The target is a DUF1090 domain-containing protein from Pseudomonadaceae.

Target sequence: MMPLMSYSNAIDQGVPTMNAKQHLLIAVTLCAMPALASEPLESLCQQKAEEIQRQLEIAEQAQNRGQVAGLTRALQGVQHNCSNEQLLNDAAREVREHTAEVREREAELSEAERSGDAEDVRKRTAKLEEAVEELEASRQALQALEAAQ

Starting minibinder sequence: MTKERILRILAEAHEFLAPYPDPEARRLARRLSKLDPEEIASRPLSPEEIRRAAAELAPEFRRIARWVRSYDPEVARWFEERAEEFEREARR

Folding the sequences together gives this model.
């Protein structure tokens, strides 16, 4: 017999009563099953899970079995591994890395300009523009996470 | 490391990214596509070209690993291991 909440659940299972109520003591026993009463996903992780769920519904309607499998795994992963702190820290790190990348591309362009090599200047200018675009994208991603927190 | 292994690793990386709807996954995949697999496959690569490709790919694989960690730590580990492989090649 499963001693679920009915064991000494602190709640009377049949009729709510005032003293020996296994249903009324259920609240204490229900708290004894923390895995089922786990904290809800943090706000940023909840948003990721909702987007994955929307894409999963689309993939299921399209009968795309490979995408369904991948999205199902992603949903389970977010539910078990995601935290707002991790997302924010990773996004902030991306901004710092892209900032350093822009500085490096600027130095390379300055060197190319001093050398007078017009082809090298064009190449370094294009690489700098790409790095700036990536930095802007990373800043927008961080701002979106901060706003949605 | 050979160009054929690089091409296989890139194909596997794109397969791992493909299911994710996030704009970040699309951006990460686009950065990997700067190494065009048809161009790479079209000719032999010198050892210096292999080292340079590895040096470019290593940080990208580490970025992907950080991003995917919230979804799938085992896939994140795969990307970290591939990044280490590229880092060793770049130092050769």
């Amino acid at each position: 017999m499963m001693p679920l909440m009915s064991y000494s659940n602190a709640i009377d299972q049949g009729v709510p009563t005032m003293n020996a109520k296994q249903h009324l003591l259920i609240a204490v026993t229900l708290c004894a099953m923390p895995a089922l009463a786990s904290e809800p996903l943090e706000s940023l992780c909840q948003q990721k899970a909702e987007e994955i769920q929307r894409q999963l519904e689309i993939a299921e309607q399209a009968q795309n079995r490979g995408q369904v499998a991948g999205l199902t795994r992603a949903l389970q992963g977010v539910q078990h591994n995601c935290s707002n702190e991790q997302l924010l820290n990773d996004a902030a790190r991306e901004v710092r890395e892209h900032t350093a990348e822009v500085r490096e591309r600027e130095a390379e362009l300055s060197e190319a300009e001093r050398s007078g090599d017009a082809e090298d200047v064009r190449k370094r200018t294009a690489k700098l523009e790409e790095a700036v675009e990536e930095l802007e994208a990373s800043r927008q991603a961080l701002q979106a996470l901060e706003a949605a927190q | 490391m050979t160009k054929e292994r690089i091409l296989r690793i890139l194909a596997e990386a794109h397969e791992f990214l493909a299911p994710y709807p996030d704009p970040e996954a699309r951006r990460l995949a686009r950065r990997l596509s700067k190494l065009d697999p048809e161009e790479i496959a079209s000719r032999p690569l010198s050892p210096e070209e292999i080292r340079r490709a590895a040096a470019e790919l290593a940080p990208e694989f580490r970025r992907i690993a950080r991003w995917v960690r919230s979804y799938d730590p085992e896939v994140a580990r795969w990307f970290e291991e591939r990044a280490e492989e590229f880092e060793r090649e770049a130092r050769r």

All structures and effects on binding described here are computed, not measured.

The first round tests R27L/R31L/D72E/E74W, which is predicted to diminish binding sharply. In the starting binder, Arg27 and Arg31 of helix 2 form salt bridges with target Glu134, Arg31 also reaches target Glu101, and Asp72 pairs with target Arg73. The variant cannot be placed reliably, but leucine offers no charge to match these glutamates, which may contribute.

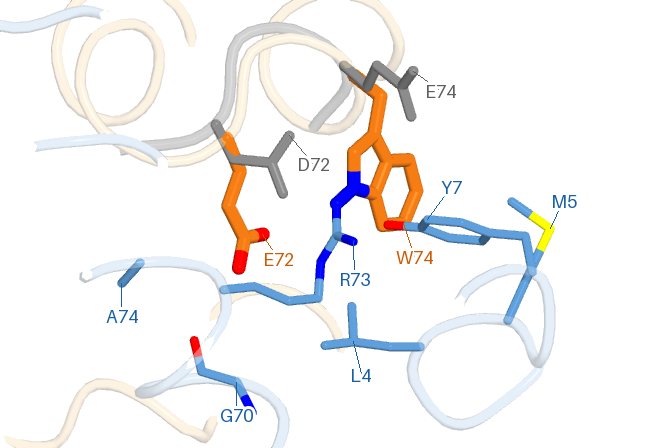
D72E/E74W near target Arg73 and Ala74, with old side chains in gray, new ones in orange and target residues in blue. In every panel, a dashed line is a polar contact in that particular model; the text follows the consensus of the predictions, so the two can differ.

L7K/R63T/R66P/R69K comes out far behind the start in the prediction. Along binder helix 4, Arg63, Arg66 and Arg69 originally pair with an acidic stretch of the target: Asp90, Glu94, Glu97 and Glu101. No dependable complex emerges, perhaps because positive charge is removed and proline tends to disrupt helices.

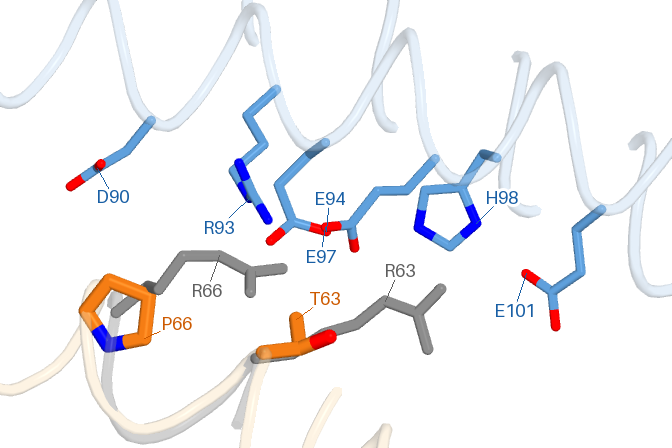
R63T/R66P laid onto the earlier pose, near target Arg93, Glu94, Glu97 and Glu101.

In round 3, R27H/K34H/R66H/Y71Q is predicted to be highly damaging. Mostly neutral histidines replace binder residues that pair with target glutamates, including Lys34 opposite target Glu130. Glutamine replaces binder Tyr71 of helix 4, which hydrogen-bonds to target Lys48 and rests against target Ile52, Ala74 and Val78. The new contacts are uncertain, and either kind of loss could matter.

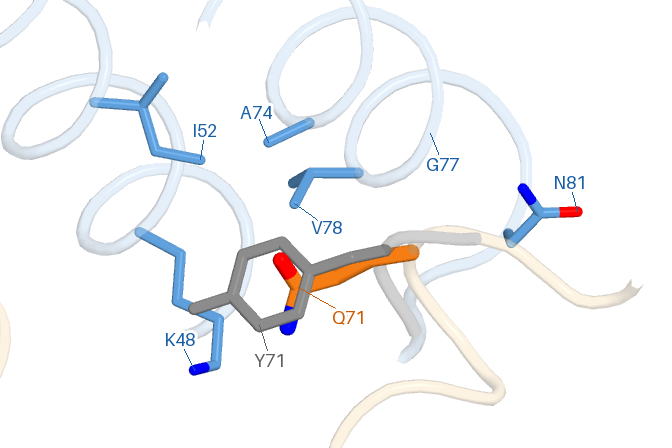
Y71Q laid onto the earlier pose, among target Lys48, Ile52, Ala74 and Val78.

D22Q/R69N/Y71M/P73Y is inferior to the start by the score. It removes the charges with which binder Asp22 engages target Lys48 and binder Arg69 engages target Asp90. Methionine keeps binder position 71 hydrophobic but lacks the tyrosine hydroxyl. Without a trustworthy pose, the smaller size of this setback remains unexplained.

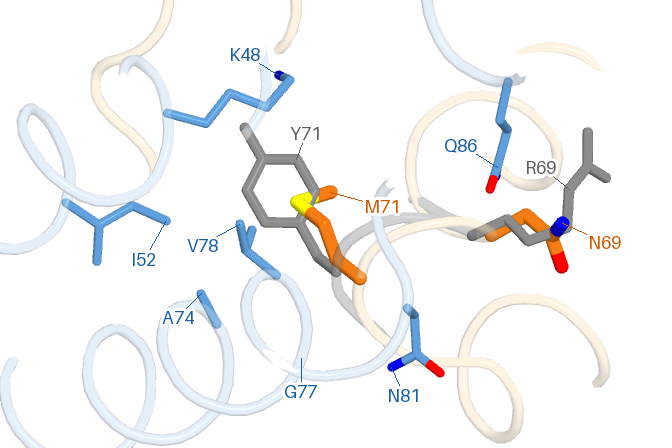
Y71M/R69N laid onto the earlier pose, near target Lys48, Val78, Asn81 and Gln86.

Round 5 introduces P47E/I50V/I64A/Y71R and falls far behind in the prediction. Of these binder helix 4 residues, only Tyr71 steadily touches the target. Arginine would bring a positive charge beside target Lys48 and a nonpolar patch, a plausible mismatch, although the variant's placement is unresolved.

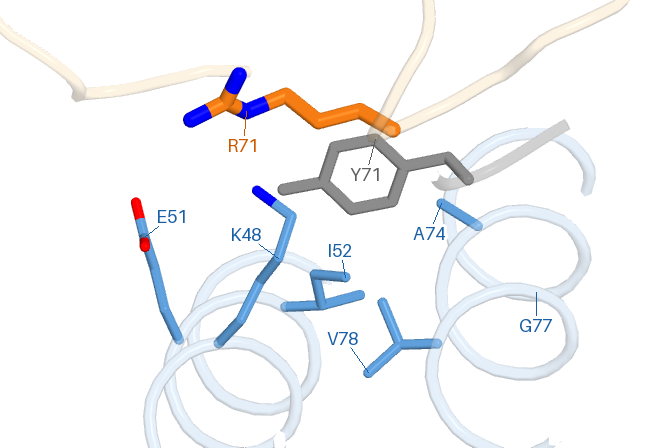
Y71R beside target Lys48, Glu51, Ile52 and Val78.

P23E/E24P/Y71I/V75T is predicted to diminish binding greatly. Binder Tyr71 is again the only replaced residue with steady target contacts, and no clear binding mode results. Isoleucine is hydrophobic but lacks the ring's reach and hydroxyl, while the other substitutions could disturb the binder's own helices.

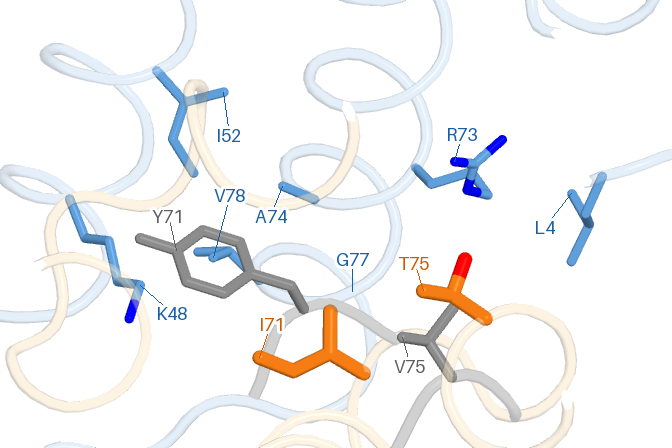
Y71I/V75T near target Lys48, Ile52, Arg73 and Ala74.

In round 7, R31N/P73L is predicted to boost binding substantially, and it becomes the current lead. Binder Asn31 hydrogen-bonds to target Glu134, replacing arginine's salt bridges to target Glu101 and Glu134. Binder Leu73 lies against target Asn81, as the proline did. These contacts do not explain the gain. Leucine may suit binder helix 5 better, but neither substitution is tested alone.

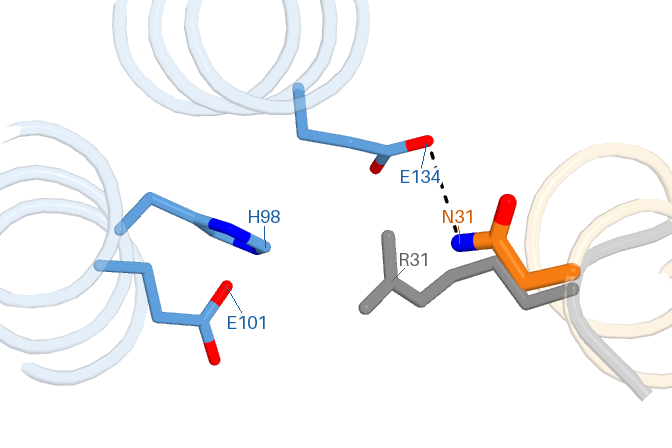
R31N beside target His98, Glu101 and Glu134.

Against this lead, L7K/S70D/Y71V/E74D is far inferior by the score. Binder Ser70, which sits against target Cys82, gives way to a charged residue, and Tyr71 shrinks to valine. The modelled arrangement is unreliable, but valine cannot reproduce the side-chain hydrogen bond to target Lys48 and probably covers less nonpolar surface.

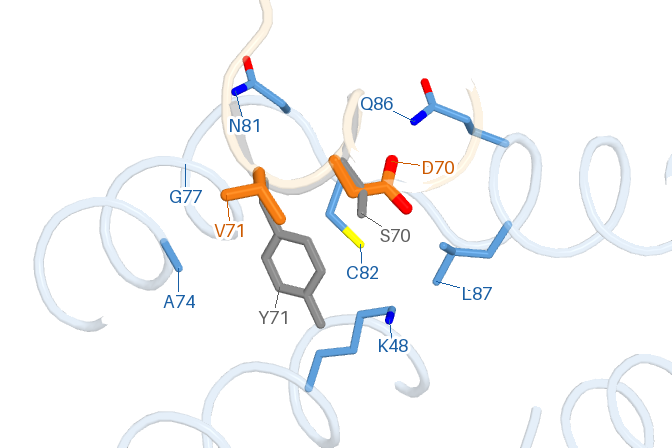
Y71V/S70D laid onto the earlier pose, near target Lys48, Ala74, Cys82 and Gln86.

P19N/R27Y/R66Q/R69A is predicted to be severely damaging. The binder shifts, and its Tyr27 meets target His98 and Glu101 in place of arginine's salt bridge to target Glu134. Binder Gln66 stays against target Arg93 without pairing with target Glu94 or Glu97, while Asn19 and Ala69 only graze the target. Binder Asn31 and Lys34 also lose their glutamate partners, suggesting that the new aromatic contact cannot offset the lost polar network.

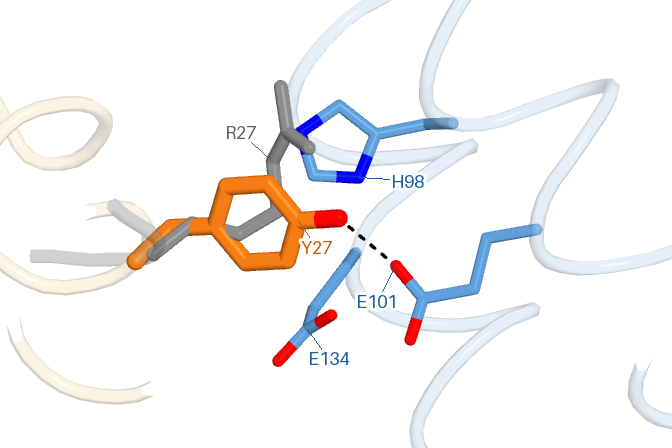
R27Y near target His98, Glu101 and Glu134, with the old binder laid onto the new pose.

In round 10, Y20H/S33V/E39K/Y71V is predicted to diminish binding markedly. Both replaced binder tyrosines, Tyr20 in a loop and Tyr71, rest on target Ala74 in the lead, whereas binder Ser33 and Glu39 have no steady target partner. The variant finds no convincing position, possibly because the smaller side chains leave that nonpolar patch poorly covered.

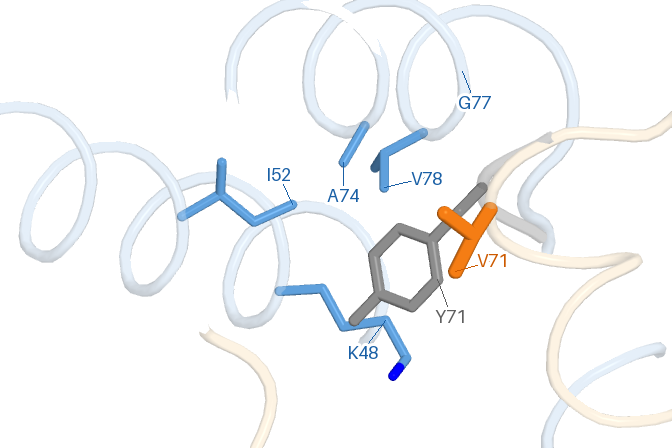
Y71V laid onto the earlier pose, among target Lys48, Ile52, Ala74 and Val78.

Round 11 tests R27I/N31R, which comes out far behind the current lead in the prediction. Binder Ile27 retains contact with target Ala137 but gives up the salt bridge to target Glu134. Restored binder Arg31 pairs with target Glu101 and Glu134, and binder Lys34 now reaches Glu134 too. Added salt bridges evidently do not guarantee a better prediction.

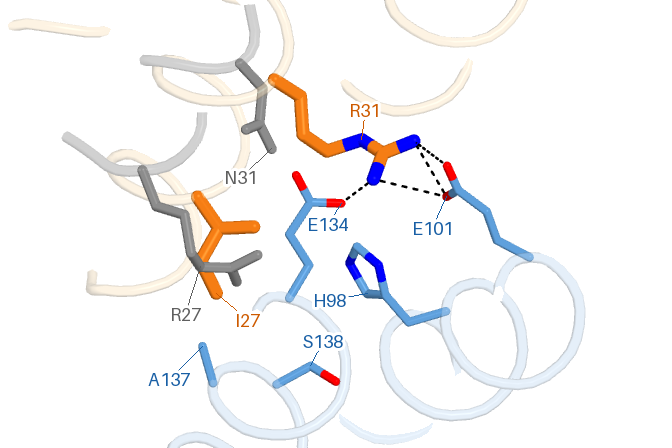
R27I/N31R beside target His98, Glu101, Glu134 and Ala137.

R27I/N31R/R63H/V75Y is predicted to be advantageous and becomes the current lead, retaining P73L. In a shifted pose, binder His63 hydrogen-bonds to target Glu94 and Glu97, where arginine formed salt bridges. Binder Tyr75 in helix 5 leans on target Arg73, whereas valine had no steady contact. Binder Ile27 settles against target His98 and Glu134, and binder Arg31 pairs with target Glu101 and Glu134.

Only R63H/V75Y separates this variant from that of round 11, so the pair accounts for the recovery, though their individual shares are unknown. Histidine may let the binder seat differently on the acidic helix, while tyrosine offers a broad surface to the target arginine.

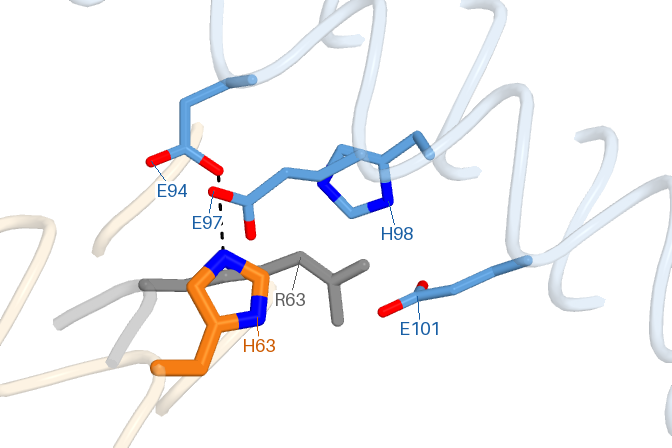
R63H beside target Glu94, Glu97, His98 and Glu101.

In round 13, I27K/S70K is far inferior to this lead by the score. Lysine replaces both binder Ile27, which lies against target His98 and Glu134, and binder Ser70, which in the lead hydrogen-bonds to target Gln86 and Asp90. The new contacts cannot be established, but a long charged side chain may fit poorly at either site despite the nearby acids.

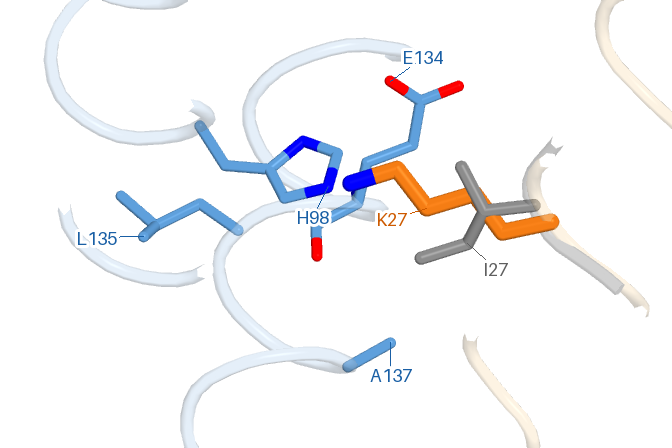
I27K laid onto the earlier pose, near target His98, Glu134 and Ala137.

E24R/S70Y is predicted to be strongly damaging. Binder Glu24 of helix 2 sits close to the like-charged target Glu94, yet also hydrogen-bonds to target His98. Arginine might forfeit that bond, and tyrosine might crowd the space that binder Ser70 fills beside target Gln86. The model is too uncertain to separate these possibilities.

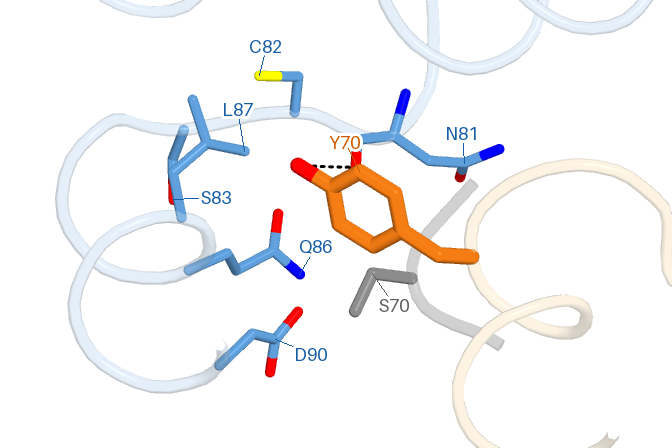
S70Y near target Cys82, Gln86, Leu87 and Asp90.

E24R/I27R/H63R/Y75V comes out far behind the current lead in the prediction. It again replaces binder Glu24 and returns the other positions to their starting residues, removing the Ile27, His63 and Tyr75 side chains that meet target His98, Glu97 and Arg73, respectively. No reliable complex is obtained, but added positive charge appears insufficient even on this acidic surface.

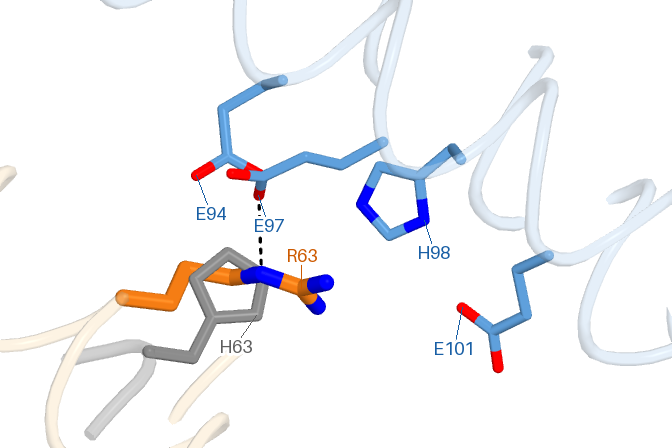
H63R beside target Glu94, Glu97, His98 and Glu101.

The best design overall is that of round 12, which differs from the start by R27I/R63H/P73L/V75Y. It is far superior to the start by the score, and its interface is modelled with confidence.

Final minibinder sequence: MTKERILRILAEAHEFLAPYPDPEARILARRLSKLDPEEIASRPLSPEEIRRAAAELAPEFRHIARWVRSYDLEYARWFEERAEEFEREARR

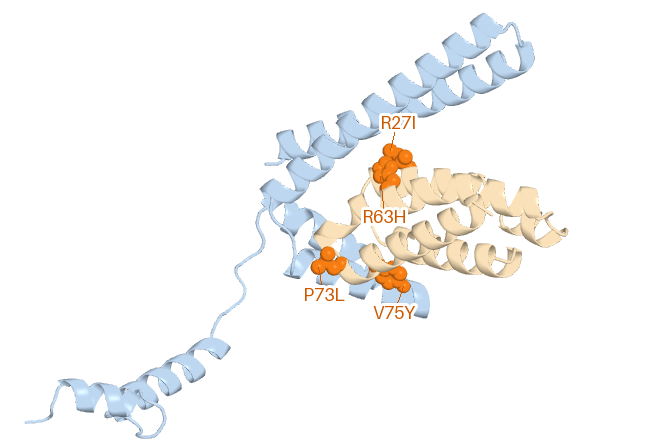
The final complex, with the target in pale blue, the binder in pale orange and the side chains that differ from the start as orange spheres.

The predictions favor a binder that combines nonpolar cover with selectively placed polar groups. Tyrosine is preferred at binder position 71, where it hydrogen-bonds to target Lys48 and covers target Val78 and Cys82. Every variant replacing it falls behind, although always with other substitutions present. Nearby, binder Pro19, Tyr20 and Pro21 cover target Leu71, Ala74 and Ile52. The target's basic residues are met by binder acids, Asp22 for Lys48 and Asp72 and Glu74 for Arg73, with the binder's Tyr75 ring also against that arginine.

On the target's acidic helices, the favored design uses basic side chains at binder positions 31, 34 and 66, a hydrogen-bonding histidine at 63 and a small serine at 70. Isoleucine at 27 comes out ahead only alongside His63 and Tyr75. The predictions argue against bulky or charged residues at binder position 70, arginine at 24, new prolines in the contacting helices, and removing several salt bridges without replacement contacts, though each of these comes from combined substitutions.